Designing a minibinder against a gammaproteobacterial cytochrome c

The target is a cytochrome c from Gammaproteobacteria, possibly a single domain of it.

Target sequence: MKKFTLFVFTLLLSQGVFADAAGEIKYRQGVMEVAGGHMNSLVAILRGRVHINDVKFHAKGIANLATLVPEVFPKGSGDGKTDALPSVWEKPEAFKTAMDRFTDAAANIAGAAESGDMSKIGPAMTALGDSCKGCHEDFRAEHD

Starting binder sequence: MMTLDEQYDELVEEFAEKYGIDLENMDPDDDFSAMMLDIQIEMFAEAETDEEKELFVESLRAMTDQ

In silico complex, binder last:
Amino acid sequence: MKKFTLFVFTLLLSQGVFADAAGEIKYRQGVMEVAGGHMNSLVAILRGRVHINDVKFHAKGIANLATLVPEVFPKGSGDGKTDALPSVWEKPEAFKTAMDRFTDAAANIAGAAESGDMSKIGPAMTALGDSCKGCHEDFRAEHD
Amino acid sequence: MMTLDEQYDELVEEFAEKYGIDLENMDPDDDFSAMMLDIQIEMFAEAETDEEKELFVESLRAMTDQ
């Protein structure tokens, strides 16, 4: 009787852990897609010289996402279908360095856009893009 | 002293070397740094005054030195 009860309780706890990881992975992927959307919109605005007034919206959008991105990699959220490499959790100092570079670049592009000086957008976007690439090279699996 | 156009051309080459961009076969759609360089080249080409050119020289220098 008591052994059967303990076995059932253990199985229920295991299922809860799998559900949490899948949800974390899906949210992280959604956050990254929104960030990519802002980046693509900024590029389109600059190359097409259309909707220049919307640069601030997209730059601020990236800065807002930067407050969330450090928190979307909880321990255990690498257990499932994710492109995140184990190095995210195995190399926490290197991951924090890459994340700080991103959050600094995100704050900088929001400031550059707020200034109204278009000559500041190029450097800010380049630093932001470098931060994304640098993190992805070490912490994200490449696709075919 | 180099002209602003000469300074800019030198910075284009420095940026391309740093980011591994082949200026003769540049594909801005497949590489974010190539795309940013292409945007900067267009902005400099549209600059009408030396003051605007100086701003974009400093802009590309900042992009290269980061």

All structures, and the effect of each mutation on binding, are computed predictions rather than measurements.

1. Q66Y changes the binder's last residue, a glutamine that hydrogen-bonds to the backbone of target P123. Predicted binding is reduced, and the variant has no reliable placement on the target. A rigid aromatic ring may be unable to reproduce the bond that glutamine makes. The starting design remains the running best.

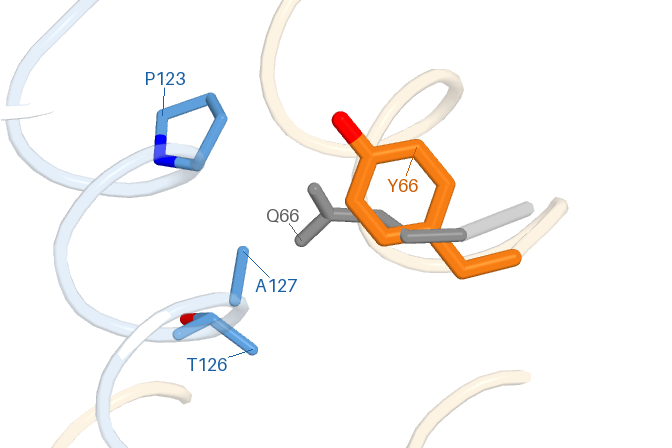
Q66Y laid onto the earlier design's pose near target P123, T126 and A127, with the old side chain gray, the new one orange and target residues blue. Dashes in these pictures mark polar contacts in a single prediction; the text counts only contacts that most of the models share.

2. S59L replaces a serine in the binder's third helix that hydrogen-bonds to the backbone of target S119 and rests against P123. The change reduces predicted binding and leaves the pose uncertain. Leucine has no hydroxyl and may be too bulky for so close an approach.

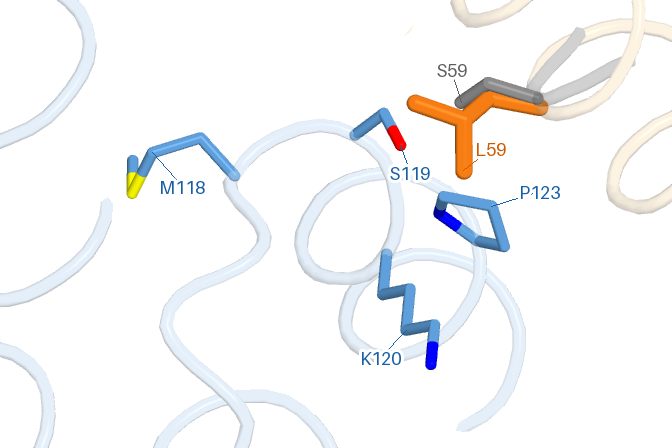
S59L laid onto the earlier design's pose near target M118, S119, K120 and P123.

3. S59P puts proline in place of the same serine, beside target S119 and P123. Predicted binding is again reduced, with no dependable pose. Proline can distort a helix, and since it also lacks a hydroxyl, both variants suggest that the starting design benefits from a small polar residue here.

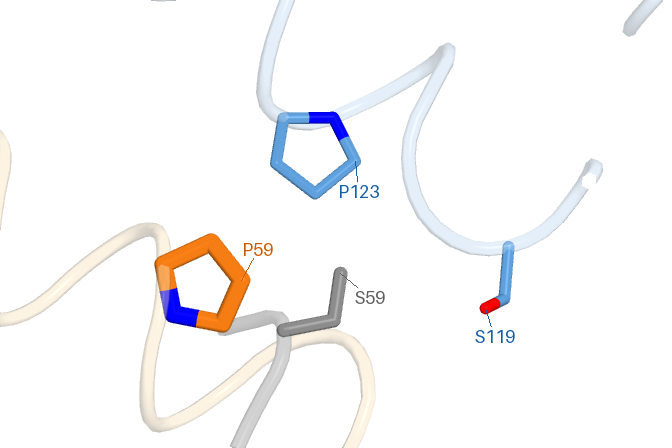
S59P with target S119 and P123.

4. M36D alters a methionine in the binder's second helix that lies against target G122 and M125. This variant has reduced predicted binding and no settled position. Glycine leaves the target helix open for a nonpolar side chain to cover, a role that probably does not suit a short, charged aspartate.

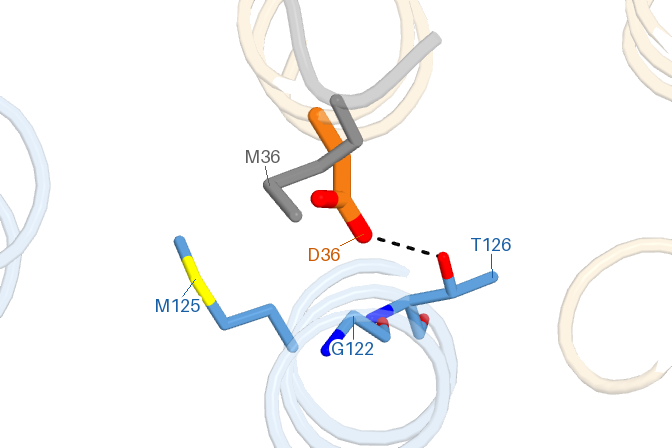
M36D with target G122, M125 and T126.

5. I39N+M63F changes two nonpolar binder residues: I39 touches target L46 and R47, while M63 covers target G122, P123 and T126. Together they reduce predicted binding, and the complex becomes uncertain. Asparagine may give up hydrophobic contact, or phenylalanine may fit less well than flexible methionine, but the two effects cannot be separated.

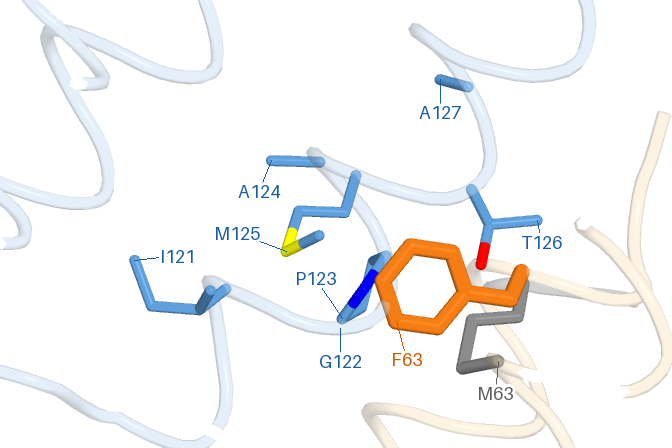
M63F laid onto the earlier design's pose beside target residues I121 through A127.

6. S33A+M35K acts on the binder's second helix, where S33 makes no lasting target contact and M35 leans on target V43. Predicted binding is reduced, without a trustworthy pose. A lysine beside nonpolar V43 and positive R47 on the target is a plausible cause, although S33A may also contribute.

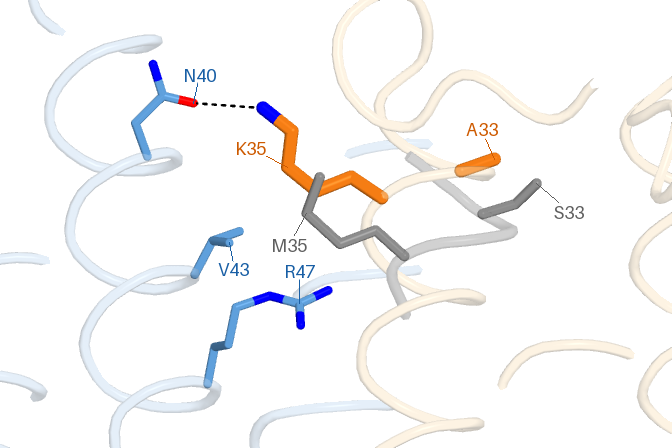
M35K and S33A with target N40, V43 and R47.

7. Y19N+L55V shortens two binder side chains. Y19, in the first helix, lies against target D130 and hydrogen-bonds to it; L55, in the third, only grazes target S119. Predicted binding is essentially unchanged, though the pose is too uncertain to assign new contacts. Neither original residue appears indispensable, and the starting design stays the running best.

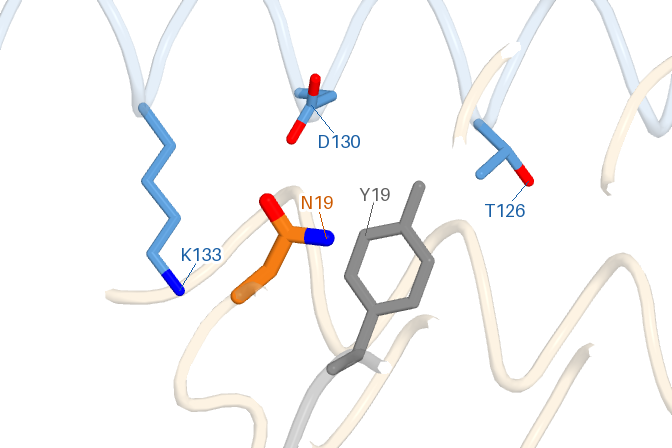
Y19N with target T126, D130 and K133.

8. Q66E turns the binder's terminal amide side chain, bonded to the backbone of target P123, into a carboxylate. The result is reduced predicted binding and no clear pose. Glutamate keeps glutamine's shape but cannot donate a hydrogen bond to a backbone carbonyl. Taken with Q66Y, this suggests that both the reach and the donor group matter.

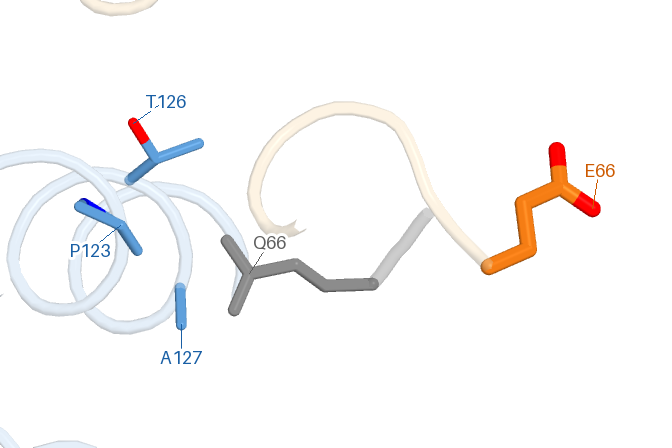
Q66E with target P123, T126 and A127.

9. F32P+M36Q replaces binder F32, which contacts target M39, M125 and G129, and binder M36, which contacts G122 and M125. Predicted binding is reduced, and the binder cannot be placed with confidence. Both mutations take nonpolar surface away from target M125, and proline may also disturb the helix; either could be responsible.

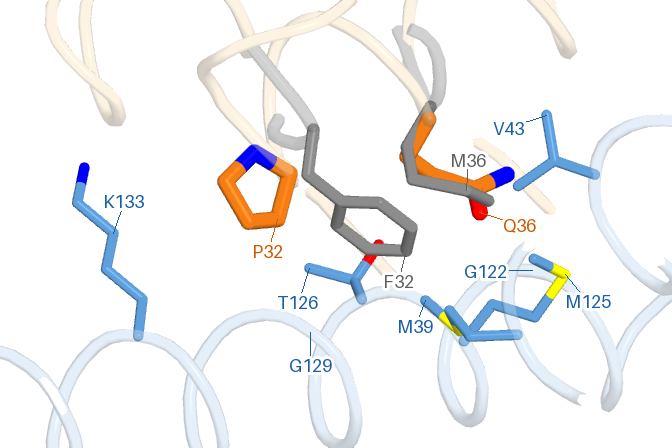
F32P and M36Q with target M39, V43, G122, M125, T126, G129 and K133.

10. E42N changes a glutamate in the binder's second helix that just brushes target R47. Predicted binding is improved, and the variant becomes the running best. N42 lightly touches target R49, and binder M35 now also rests on R47. A small adjustment of the helix may help, but the contacts do not clearly explain why losing an acid near two arginines is favorable.

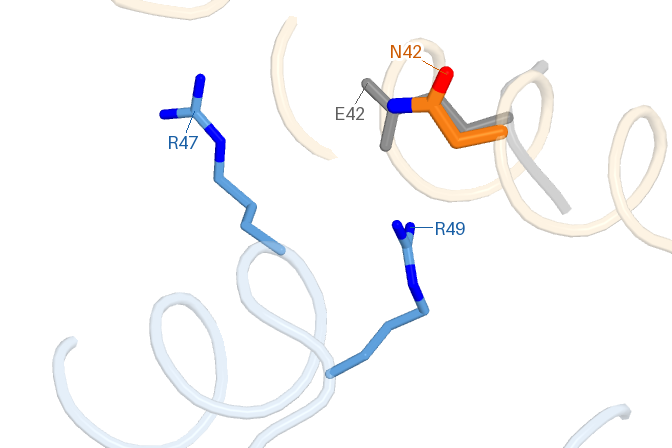
E42N with target R47 and R49.

11. Y19R, made on the design carrying E42N, replaces the binder tyrosine that hydrogen-bonds to target D130. Predicted binding is greatly improved. R19 forms a salt bridge with D130, and the likely advantage is that arginine combines long reach with a complementary charge, neither of which the earlier asparagine offered. The running best now carries Y19R+E42N.

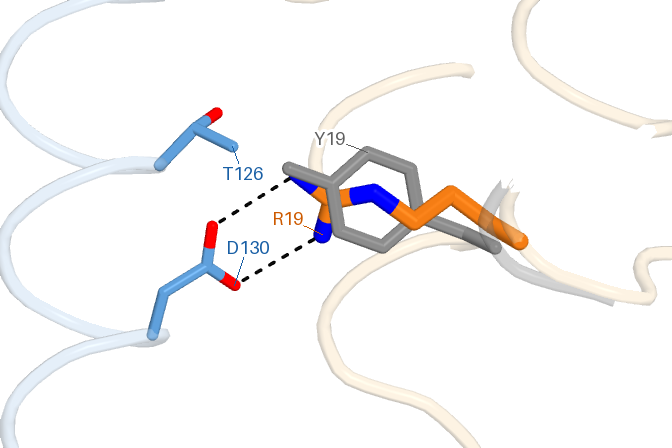
Y19R with target T126 and D130.

12. A62G removes a methyl group in the binder's third helix that sits against target P123. Predicted binding stays about the same. G62 hardly reaches P123, and the packing shifts: binder M43, L55 and Q66 gain contact with target L46, S119 and P123, respectively, while binder E46, F56 and S59 lose packing against target R49, S119 and P123. These changes may cancel, and the mutation is not kept at this step.

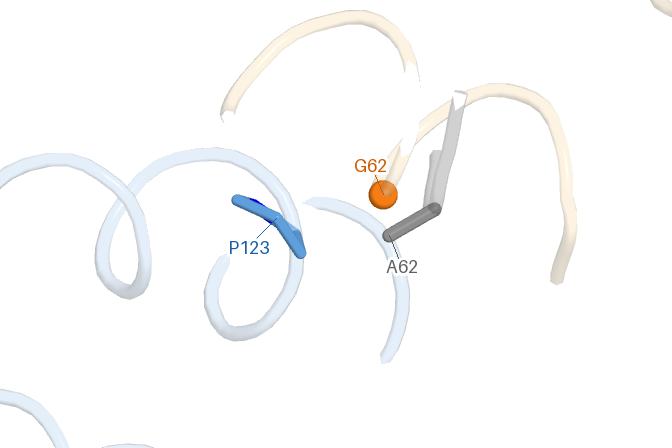
A62G with target P123.

13. L55Y enlarges a binder residue that only skims target D117 and S119. Predicted binding is reduced. Y55 lies against both residues and hydrogen-bonds to D117, but binder E46 loses its packing against target R49. The larger side chain may nudge the binder out of its preferred position, so added contacts need not mean a better fit.

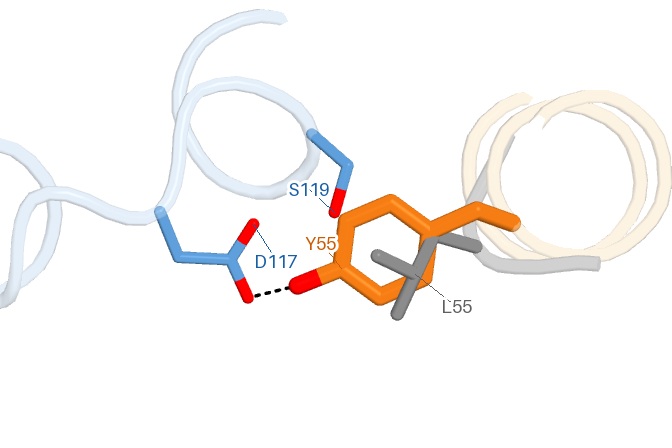
L55Y with target D117 and S119.

14. M43G+A62G trims binder M43, which lightly touches target L46 and M118, along with binder A62, which rests on target P123. The pair improves predicted binding and joins the running best. The glycines make only faint contact, G43 with target R49 and G62 with P123. Binder F32 gains packing on target T126, as does Q66 on P123. Binder E46 and F56 lose packing on target R49 and S119, and S59 loses its backbone hydrogen bond. Because A62G alone was neutral, the gain points to M43G or the combination, perhaps by letting the helices settle differently.

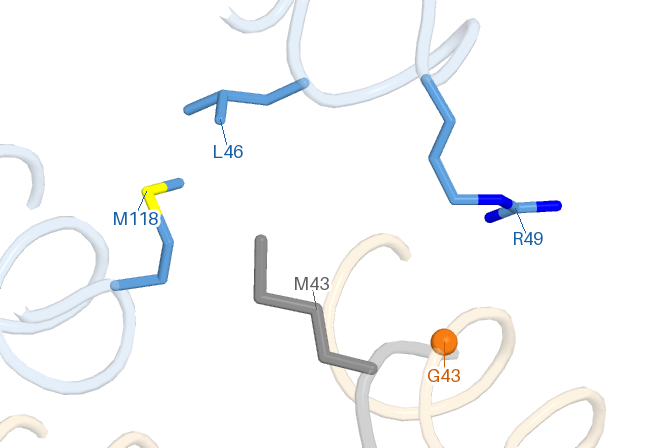
M43G with target L46, R49 and M118.

15. M35Q+L55R changes binder M35, which lies on target V43 and R47, and binder L55, which grazes target D117 and S119. Predicted binding is reduced. Q35 keeps both contacts, R55 forms a salt bridge with D117, and binder F32 gains contact with V43, so the contacts alone do not explain the result. Polarity at binder position 35 or bulk at 55 would each fit earlier variants, but neither is isolated here.

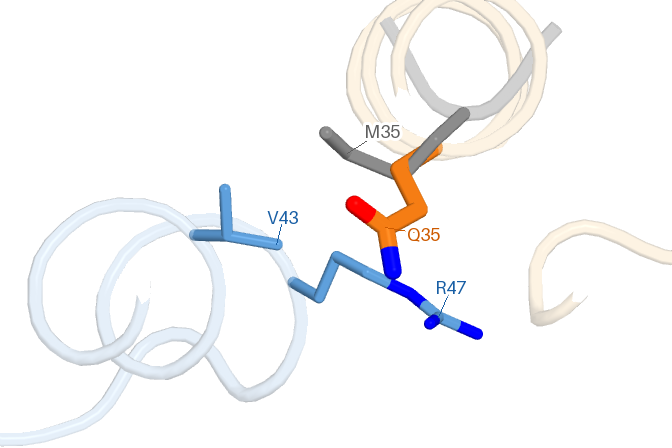
M35Q with target V43 and R47.

16. E46V replaces a binder glutamate that forms a salt bridge with target R49. Predicted binding is practically unchanged, so the running best keeps E46. V46 scarcely touches R49, and binder F32 loses contact with target T126. The salt bridge seems to add little, possibly because water competes for charges at this loop of the target.

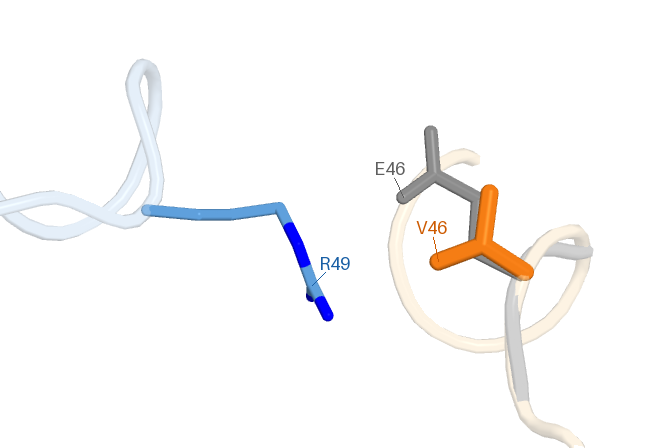
E46V with target R49.

17. Y8F+D30K changes a residue in the binder's first helix and another in the following loop, neither in steady contact with the target. Predicted binding is improved, and both mutations are kept. The new residues make no steady contact either, and binder F32 loses its packing on target M39. The contacts offer no explanation, though an effect on the binder's own fold or negative charge is possible.

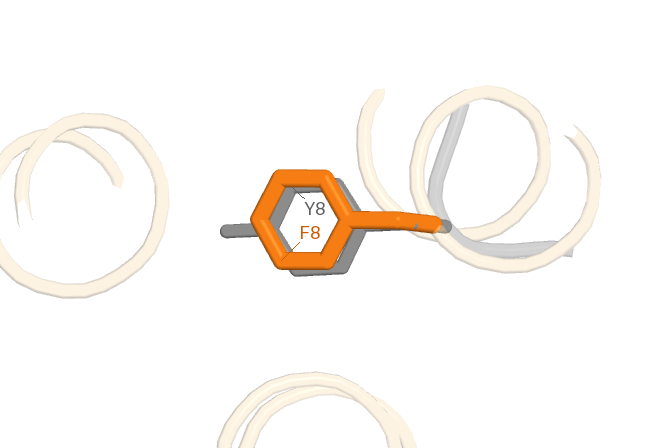
Y8F, with no target residue close enough to be drawn.

The overall best design carries Y8F+Y19R+D30K+E42N+M43G+A62G. Its predicted binding is greatly improved over the start, and its modelled interface is confident.

Final binder sequence: MMTLDEQFDELVEEFAEKRGIDLENMDPDKDFSAMMLDIQINGFAEAETDEEKELFVESLRGMTDQ

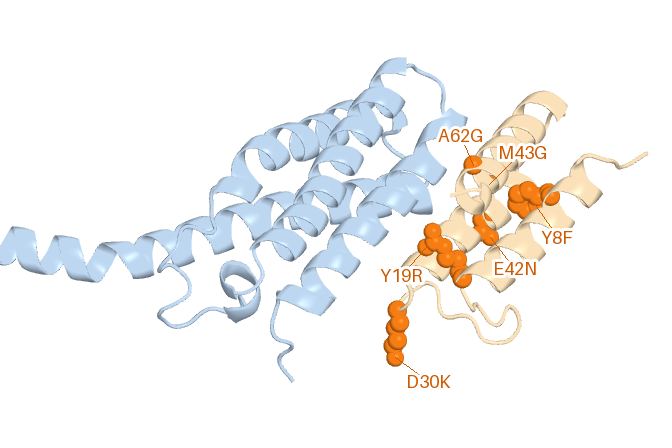
The whole final complex, with the target pale blue, the binder pale orange and side chains that differ from the start as orange spheres.

For this target, the predictions favor a nonpolar core with matched charges around it. Binder F32, M36 and M63 cover the target helix from G122 to G129, while binder M35 and I39 lie against target V43, L46 and R47. Every variant that put a polar or charged residue at binder position 35, 36 or 39 reduced predicted binding, although only M36D was tested alone.

The clearest gain in predicted binding comes from a long, positive side chain at binder position 19, facing target D130. Binder D29 and E46 pair with target R47 and R49, though the first pairing is untested and the second appears dispensable. Binder E58 hydrogen-bonds to target S119 but sits near the like charge of D117. Beside target S119 and P123, the predictions from the starting design favor serine at binder position 59 and glutamine at 66. They also favor asparagine at binder position 42, glycines at 43 and 62 together, and the paired F8 and K30.

The predictions argue against leucine or proline at binder position 59, tyrosine or glutamate at 66, and probably large side chains at 55, even when these make new bonds to the target.